Target, alpha-soluble NSF attachment protein (alpha-SNAP): MDSTLLKYSAKDHFFKAALCHFCVDMLNAKLAVQKYEEMFPAFSDSRECKLVKKLLDAYEEQNVDAYTDSVKEFDSISRLDQWLTTMLPRIKKTIQEDESDLR
Starting nanobody: QVKLEESGGGLVQAGGSLRLSCAASGSISSLYRIGWFRQAPGKEREFVADILPSNGATYYADSVKGRFTIYRDNYKNTVYLQMNSLKPEDTAVYYCNARDLDDFKDYWGQGTQVTVSS

Here is the predicted structure of the unmutated complex.
Amino acid sequence: MDSTLLKYSAKDHFFKAALCHFCVDMLNAKLAVQKYEEMFPAFSDSRECKLVKKLLDAYEEQNVDAYTDSVKEFDSISRLDQWLTTMLPRIKKTIQEDESDLR
Amino acid sequence: QVKLEESGGGLVQAGGSLRLSCAASGSISSLYRIGWFRQAPGKEREFVADILPSNGATYYADSVKGRFTIYRDNYKNTVYLQMNSLKPEDTAVYYCNARDLDDFKDYWGQGTQVTVSS
Repeated sequence: MDSTLLKYSAKDHFFKAALCHFCVDMLNAKLAVQKYEEMFPAFSDSRECKLVKKLLDAYEEQNVDAYTDSVKEFDSISRLDQWLTTMLPRIKKTIQEDESDLR
Repeated sequence: QVKLEESGGGLVQAGGSLRLSCAASGSISSLYRIGWFRQAPGKEREFVADILPSNGATYYADSVKGRFTIYRDNYKNTVYLQMNSLKPEDTAVYYCNARDLDDFKDYWGQGTQVTVSS
């Protein structure tokens, strides 16, 4: 496979990988984003990385509305695919269910 | 639960016009974007146009800009797609789609056939 093609797919791969870590817990997601930015500095400027960071901030603040607004804004420019419309609500639900347990 | 009912499809000659309707009913208060996708035989379903009811913002696929207009009727919870200057490549099943705020869940209509003859 061409190395150029691998660079094009890295952004999307890191994005979805970060969200998978987010499903485990917020700290794993934060560390994964830091690692991916070090491995691929262009990821830091991507809309995808910016979204993950906004979601982490909203999650930490237990602000479900900020989470939803960030996803809605992203969706208005780049319509979410089916994988994302499955995963993002799953993460959102953990804010609501684990609030008393995750403090 | 959201139900979407399309109407207005049919057969039209190239250069002609059609207007599609999508009536939304049920638990519609959380819907934040409503619009249209289409699927030609052997192709993937593709975005055509949608509208955000809260502020009226509209979005179009490049292939339909300037020819198609999406708008809503505030009284009937109905979204319309005015299709002008139709081309044979517009032939497809057109699906109404709505997305909610809470789960970003998609709701789909059953589809309406649009056939543009040359």

Alpha-SNAP helps the ATPase NSF take apart SNARE complexes after membrane fusion. The site considered here is mostly helical, running from T68 to K92, with R79 and L80 in a loop partway along. It is rich in charge: K72, R79 and K92 are positive and D75 is negative, while V71, L80, L88 and P89 offer greasy surface.

The starting nanobody meets this site with all three CDRs. In the model, R33 (CDR1) and R99 (CDR3) both form salt bridges with the target's D75, while D50 (CDR2) and D106 (CDR3) do the same with its R79. Y32 (CDR1), L101 and F104 (both CDR3) pack against K72. The structures and the binding outcomes below are all computed: they are a model's plausible estimates, and nothing here was measured.

Each design changed two binder residues in the template, meaning the best design so far.

### Design 1: N97Y/R99E

Both substitutions fell in CDR3. In the template, N97 hydrogen-bonded to the target's R79. R99 formed a salt bridge with D75 and hydrogen-bonded to the backbone of L80, though it also sat near the like-charged R79.

Binding by the N97Y/R99E variant was predicted to trail that of the template by a wide margin, so the template stayed as it was. The model gave no dependable placement for either new side chain. Glutamate reverses the charge at 99, and would probably repel D75 where arginine attracted it.

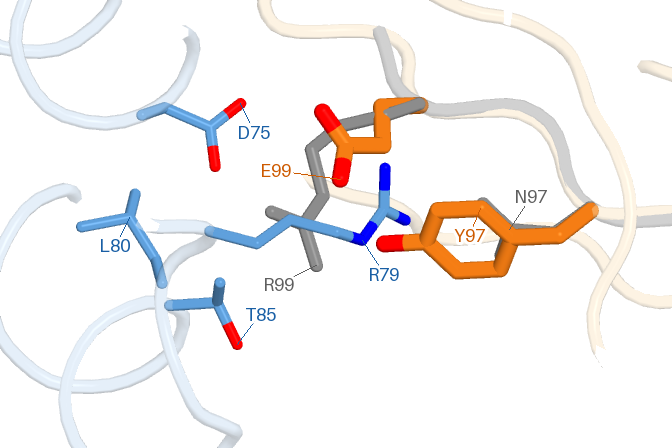
N97Y and R99E laid onto the earlier design's pose, with the old side chains in gray, the new ones in orange and target residues D75, R79, L80 and T85 in blue. Here and below, any dashes link polar atoms that lie close in one sampled model; the discussion ignores those that don't recur across predictions.

### Design 2: R33K/D106E

These two substitutions kept the charge at each position. R33, in CDR1, held D75 through a salt bridge and a hydrogen bond to its backbone. D106, in CDR3, formed a salt bridge with R79.

The predicted effect of R33K/D106E on affinity was strongly detrimental, and neither substitution was kept. The new contacts could not be read with confidence. Charge alone may not be enough here: lysine has fewer hydrogen-bonding groups than arginine, and glutamate is longer than aspartate.

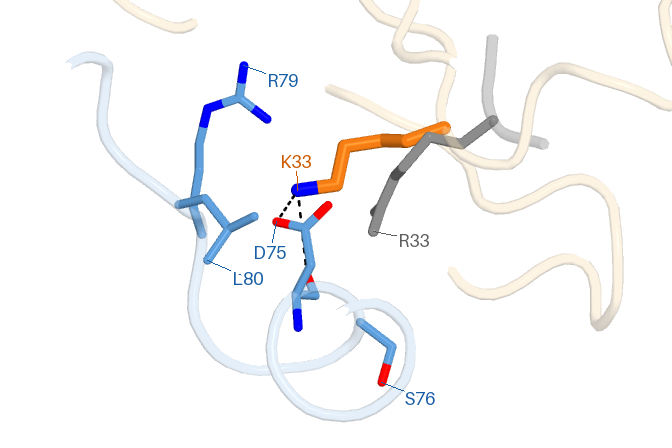
R33K beside target residues D75, S76, R79 and L80.

### Design 3: I34M/D106S

I34, in CDR1, had no steady contact with the target. D106 was again the partner of R79, this time replaced by a small, uncharged serine.

Judged against the template, this variant's predicted hold on the target was far looser, and the template was retained. Neither new residue could be placed reliably. Serine cannot form a salt bridge with R79, which may account for part of the loss, but the share due to I34M is unknown.

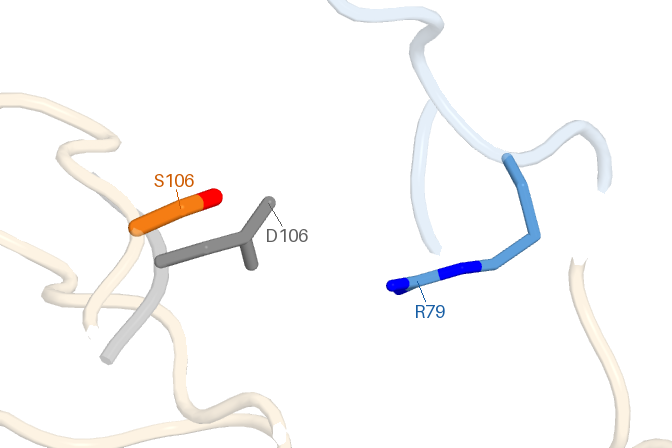
D106S beside target residue R79.

### Design 4: R99Y/D103M

R99 returned, now as tyrosine, with its links to D75 and L80 at stake. Its companion, D103, lay further along CDR3 and made only slight contact with the target's T85 and P89.

For the R99Y/D103M variant, binding to the target probably deteriorated, according to the model, and the template carried on unchanged. The positions of both new side chains were uncertain. Tyrosine is neutral, so it could not replace arginine's charge pairing with D75, a likely contributor.

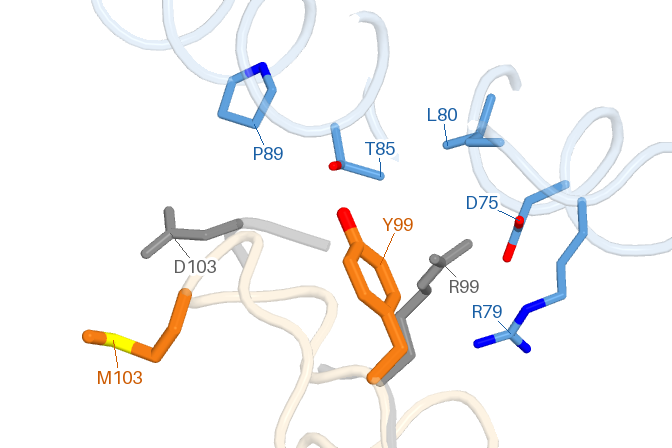
R99Y and D103M laid onto the earlier design's pose, with target residues D75, R79, L80, T85 and P89.

### Design 5: Y32K/D103F

Y32, in CDR1, packed against the target's K72 and hydrogen-bonded to D75. Lysine took its place, while D103, with its slight touch on T85 and P89, became phenylalanine.

The bottom line on Y32K/D103F was much poorer predicted binding, and both substitutions were dropped. No trustworthy new contacts emerged. Lysine at 32 would bring a positive charge towards K72, and that repulsion is a reasonable suspect.

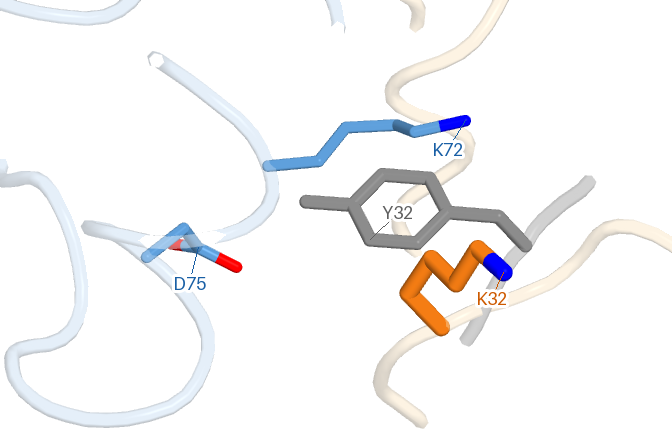
Y32K beside target residues K72 and D75.

### Design 6: R33H/R99L

This design replaced both arginines that paired with D75: R33 with histidine and R99 with leucine. R33 also hydrogen-bonded to the backbone of D75, and R99 to that of L80.

Binding by the R33H/R99L variant was predicted to fall far short of the template's, which remained in place. The model was unsure where either new side chain went. Leucine has no charge and histidine is only weakly basic, so D75 probably lost much of its electrostatic pairing.

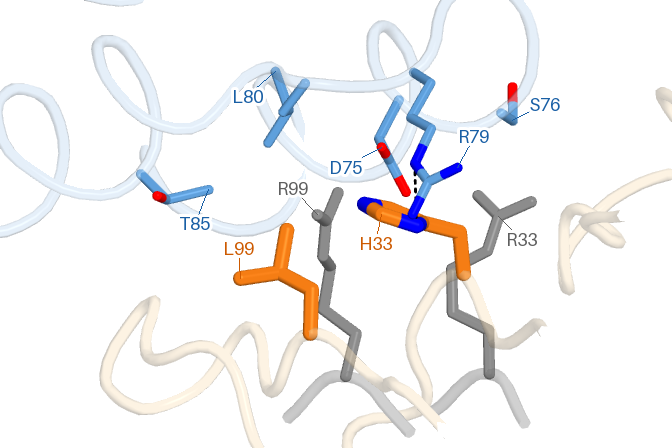
R33H and R99L beside target residues D75, S76, R79, L80 and T85.

### Design 7: D102E/D103S

These neighbors sit near the middle of CDR3. D102 reached K92 through a hydrogen bond from its own backbone, not its side chain. D103 brushed T85 and P89.

The predicted effect on affinity was detrimental, and the template did not change. With no reliable placement for E102 or S103, the contacts don't explain the result. The substitution at 102 preserved the negative charge, so loss of charge there cannot be the reason.

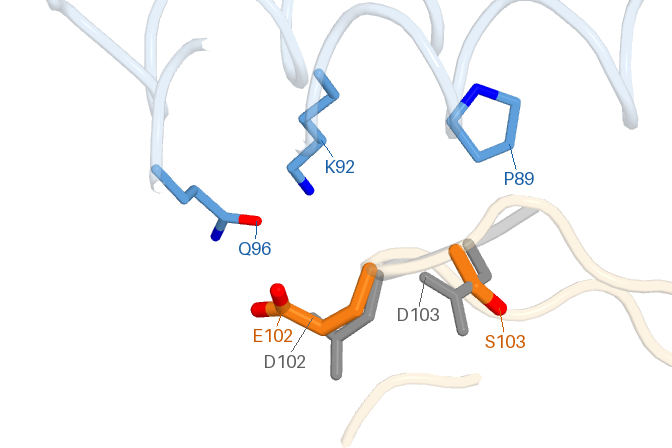
D102E and D103S beside target residues P89, K92 and Q96.

### Design 8: R33E/D103N

R33, the CDR1 partner of D75, became glutamate, a full charge reversal. D103, with its light contact to T85 and P89, became the similarly sized but neutral asparagine.

Judged against the template, the variant's computed hold on the target was far looser, and neither substitution was adopted. The new contacts were too uncertain to describe. An acid at 33 would be expected to repel D75.

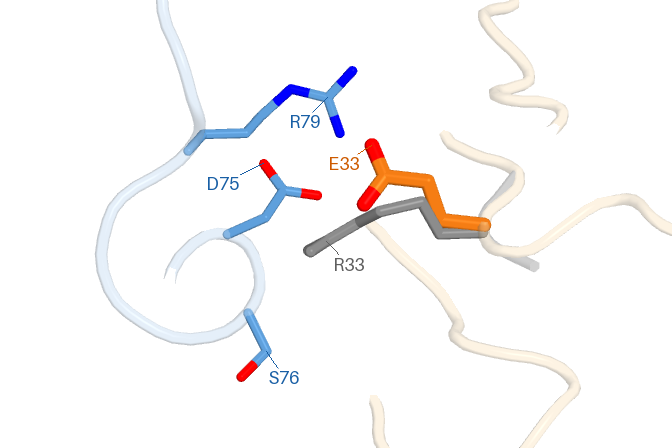
R33E laid onto the earlier design's pose, with target residues D75, S76 and R79.

### Design 9: Y32H/D103Y

Y32, which packed against K72 and hydrogen-bonded to D75, became histidine. D103, still making only slight contact with T85 and P89, became tyrosine.

For the Y32H/D103Y variant, binding to the target probably improved, by the model's estimate, and both substitutions were carried into a new template. H32 still packed against K72 but lost the hydrogen bond to D75, while Y103 had no steady target contact. The changes elsewhere were mixed. L101 now packed on D75, D102 formed a salt bridge with K72, and F104 moved from K72 to L88, but D106 lost its salt bridge with R79. The gain may reflect this wider rearrangement of CDR3, and cannot be assigned to either substitution.

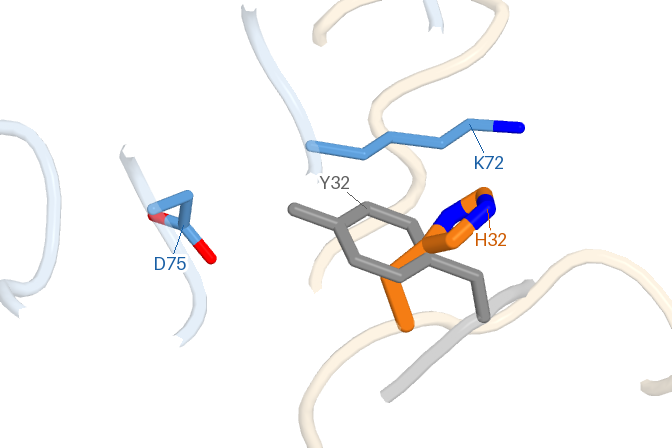
Y32H beside target residues K72 and D75.

### Design 10: R33S/L52S

Serine replaced two residues of the new template: R33, with its salt bridge and hydrogen bond to D75, and L52, a CDR2 residue that packed against the target's S76.

The bottom line was much poorer predicted binding, so the template kept R33 and L52. Neither serine could be placed with confidence. Serine offers no charge for D75 and much less greasy surface than leucine, so either change could plausibly have hurt.

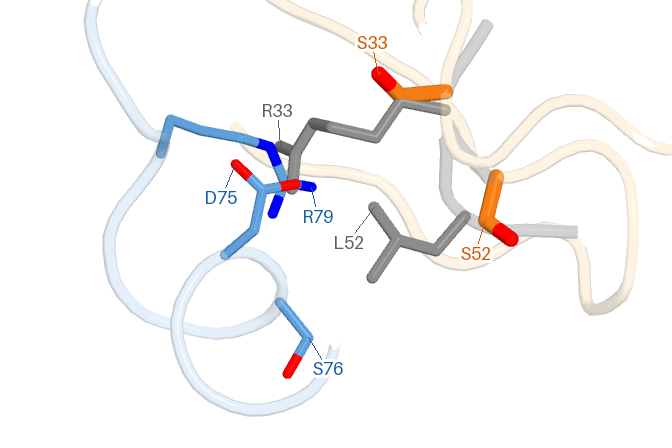
R33S and L52S beside target residues D75, S76 and R79.

### Design 11: H32D/Y59F

Position 32 changed again, from the histidine that packed against K72 to aspartate. In CDR2, Y59, whose side chain hydrogen-bonded to the backbone of S76, became phenylalanine.

Binding by the H32D/Y59F variant was predicted to surpass that of the template, and both substitutions were kept. D32 still packed against K72 and now formed a salt bridge with it, a natural match of opposite charges. F59 gave up the hydrogen bond and only grazed S76 and I77. D106 regained its salt bridge with R79. The new charge pair is the clearest likely benefit, though Y59F was never tested apart from it.

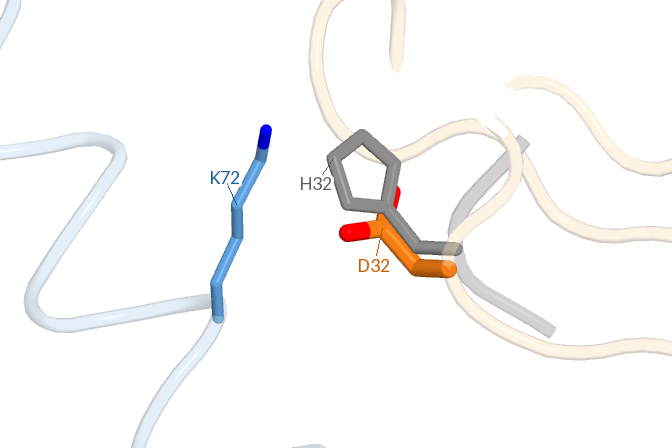
H32D beside target residue K72.

### Design 12: R33K/R99A

In the updated template, R33 and R99 both paired with D75 and also packed against R79. Here R33 became lysine and R99 became alanine.

The predicted effect on affinity was strongly detrimental, and both arginines stayed. No dependable contacts could be read for K33 or A99. Alanine removes the charge and nearly all the reach of arginine at 99, which probably weakened the grip on D75.

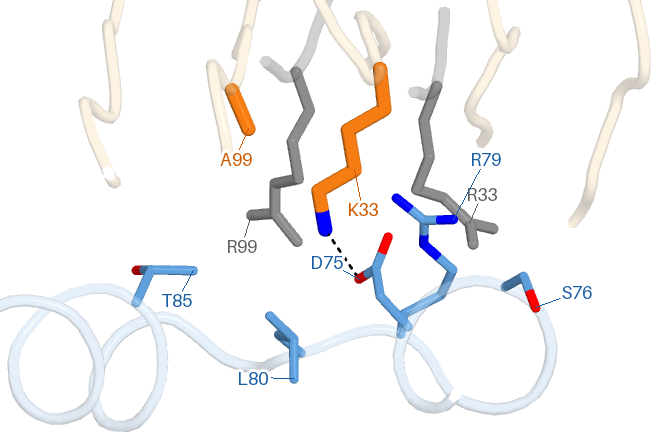
R33K and R99A beside target residues D75, S76, R79, L80 and T85.

### Design 13: D50A/R99Q

D50, in CDR2, formed a salt bridge with R79, and R99 formed one with D75. Alanine and glutamine, both uncharged, replaced them.

Judged against the template, this variant's hold on the target was far looser in the model, and the template stood. The new side chains had no reliable placement. Glutamine is polar and fairly long but has no charge, so two salt bridges were probably lost at once.

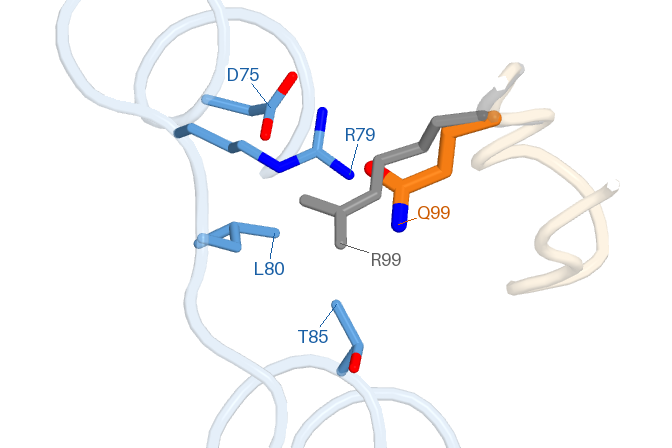
R99Q laid onto the earlier design's pose, with target residues D75, R79, L80 and T85.

### Design 14: L52S/F59Y

Both substitutions were in CDR2. L52 packed against S76, and F59 lightly touched S76 and I77. F59Y restored the tyrosine of the starting sequence.

For the L52S/F59Y variant, binding to the target probably deteriorated sharply, as modelled, so L52 and F59 were retained. Neither new residue kept a steady contact. Further away, R33 lost its salt bridge with D75, R99 its packing on R79, and D106 its salt bridge with R79. Losing leucine's greasy surface may have loosened CDR2, but the pair cannot be separated.

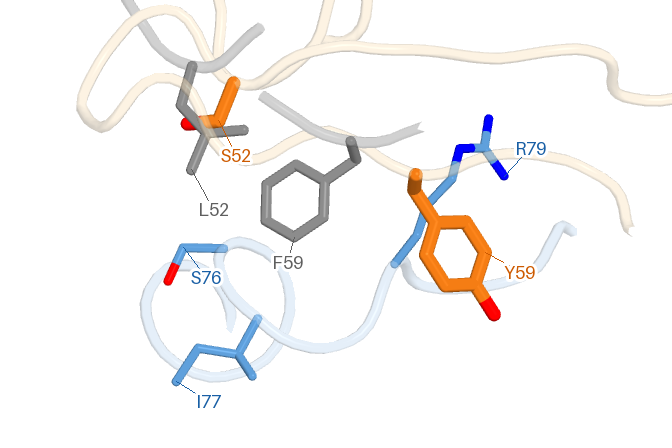
L52S and F59Y beside target residues S76, I77 and R79.

### Design 15: D50E/F104W

D50 formed a salt bridge with R79, and glutamate kept that charge on a longer side chain. F104, in CDR3, packed against V71, L88 and P89, and tryptophan offered a larger aromatic ring.

The bottom line on D50E/F104W was much poorer predicted binding, and neither substitution went forward. Yet E50 kept the salt bridge and W104 packed on the same three residues. The losses came elsewhere: R99 no longer packed on R79, D102 lost its backbone hydrogen bond to K92, and D106 lost its salt bridge with R79. The larger side chains may have disturbed their surroundings.

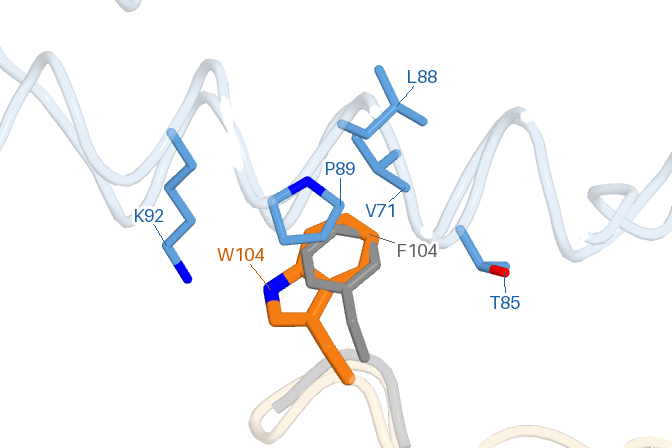
F104W beside target residues V71, T85, L88, P89 and K92.

### Design 16: R33S/F104Y

R33 held D75 and packed against R79, while F104 filled the greasy patch of V71, L88 and P89. They became serine and tyrosine.

Binding by the R33S/F104Y variant was predicted to trail that of the template by a wide margin, and the template was unchanged. Neither new side chain was placed with confidence. Serine cannot supply the positive charge that D75 pairs with, while the effect of tyrosine's added hydroxyl remains unresolved.

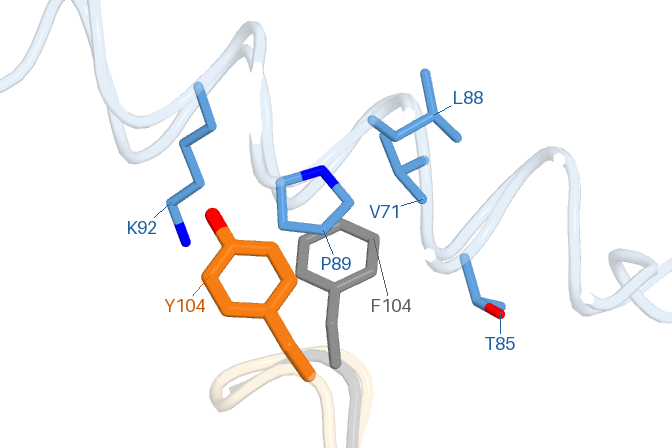
F104Y laid onto the earlier design's pose, with target residues V71, T85, L88, P89 and K92.

### Design 17: N97H/L101M

N97 hydrogen-bonded to R79, and L101 packed against K72, D75 and L80. Histidine and methionine replaced them in CDR3.

The predicted effect on affinity was strongly detrimental, and N97 and L101 remained. H97 had no steady target contact, and M101 kept K72 and D75 but lost L80. Around them, D32 stopped packing on K72, R33 lost its salt bridge with D75, and R99 lost its packing on R79. Histidine's different size and shape may have cost the R79 contact, but the wider losses have no single clear cause.

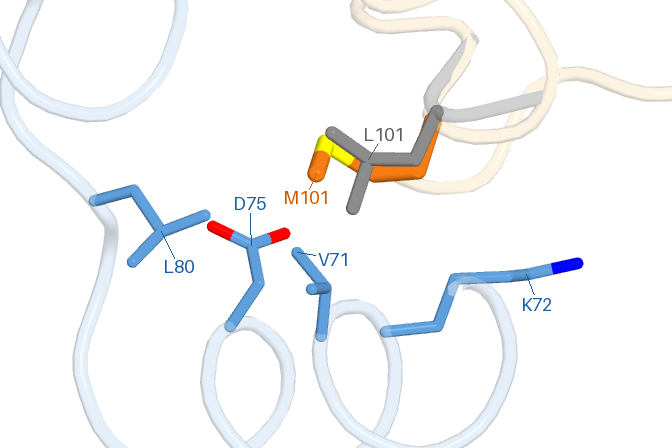
L101M beside target residues V71, K72, D75 and L80.

### Design 18: D102T/F104I

In this template, D102 formed a salt bridge with K72 as well as its backbone hydrogen bond to K92. F104 packed on V71, L88 and P89. They became threonine and isoleucine.

Judged against the template, the variant's predicted hold on the target was looser, and both original residues stayed. T102 kept the backbone bond but, being uncharged, could not keep the salt bridge. I104 packed on the same three residues and added T85, so its own contacts don't account for the decline. D106 also lost its salt bridge with R79.

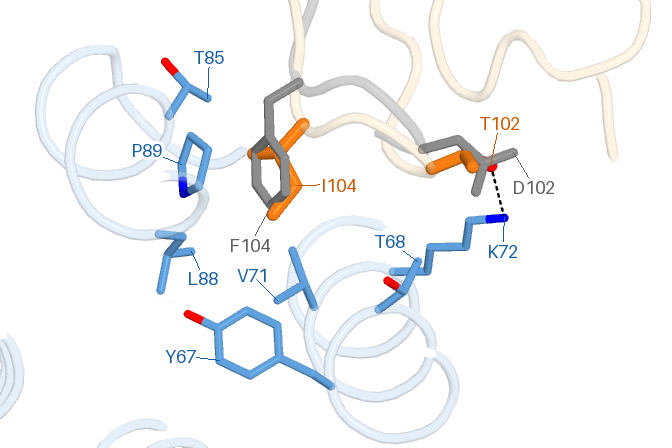
D102T and F104I beside target residues Y67, T68, V71, K72, T85, L88 and P89.

### Design 19: L52N/D102Y

L52 packed against S76 from CDR2, and D102 linked to K72 and K92 from CDR3. Asparagine and tyrosine took their places.

For the L52N/D102Y variant, binding to the target probably became much worse, by computation, and the template held. N52 only skimmed S76. Y102 kept the backbone bond to K92 and packed on T68, but lost the salt bridge with K72, as expected for a neutral side chain. F59 gained packing on R79, while F37 lost its own. N97 lost its hydrogen bond to R79, and R99 its salt bridge with D75.

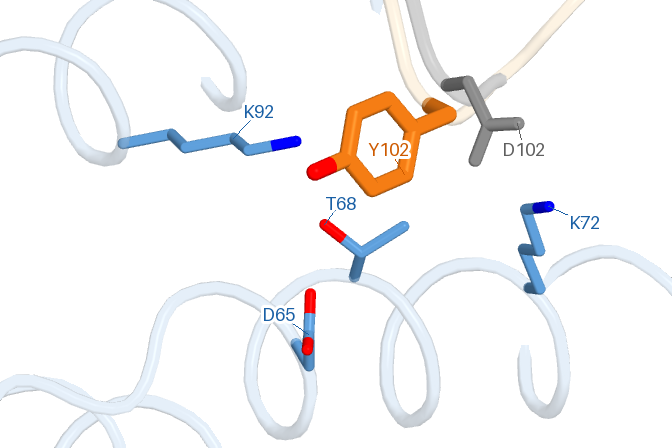
D102Y beside target residues D65, T68, K72 and K92.

### The design that came out ahead

The best predicted design was the template set by H32D/Y59F, which also carried D103Y. It differs from the starting nanobody by Y32D, Y59F and D103Y, and its predicted binding was far better than the start's. Confidence in the modelled interface is moderate.

Final nanobody: QVKLEESGGGLVQAGGSLRLSCAASGSISSLDRIGWFRQAPGKEREFVADILPSNGATFYADSVKGRFTIYRDNYKNTVYLQMNSLKPEDTAVYYCNARDLDYFKDYWGQGTQVTVSS

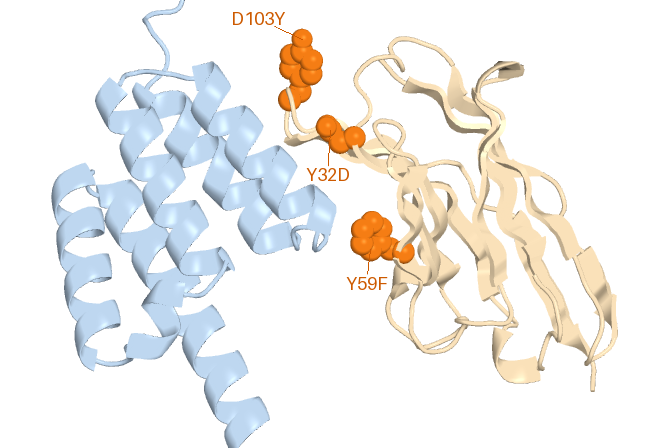
The whole final complex, with the target in pale blue, the binder in pale orange and the side chains that differ from the start shown as orange spheres.

### What this target wants from a binder

The predictions favor matching the site's charges. The target's D75 calls for arginine at binder positions 33 and 99. Every replacement tried at either position came with weaker predicted binding, including lysine at 33, though always alongside a second change. R79 calls for acids at 50 and 106, and aspartate looks preferable to glutamate, with the same caveat. N97 adds a hydrogen bond to R79, and both of its replacements were in losing pairs.

K72 favors an acid at position 32, where aspartate did best and lysine fared badly. D102 offers K72 a second negative charge, while its backbone reaches K92.

Greasy contacts fill in around these charges. The predictions favor leucine at 52 and 101 and phenylalanine at 104, where a larger ring, an added hydroxyl and a branched aliphatic each appeared in a weaker design. Phenylalanine at 59 and tyrosine at 103 belong to the best design, but their separate value is unproven.

Above all, avoid putting positive charge near K72 or negative charge near D75, and avoid neutral replacements for the residues that form salt bridges. Keeping one local contact is not enough either: several weaker designs did so while losing others elsewhere in the interface.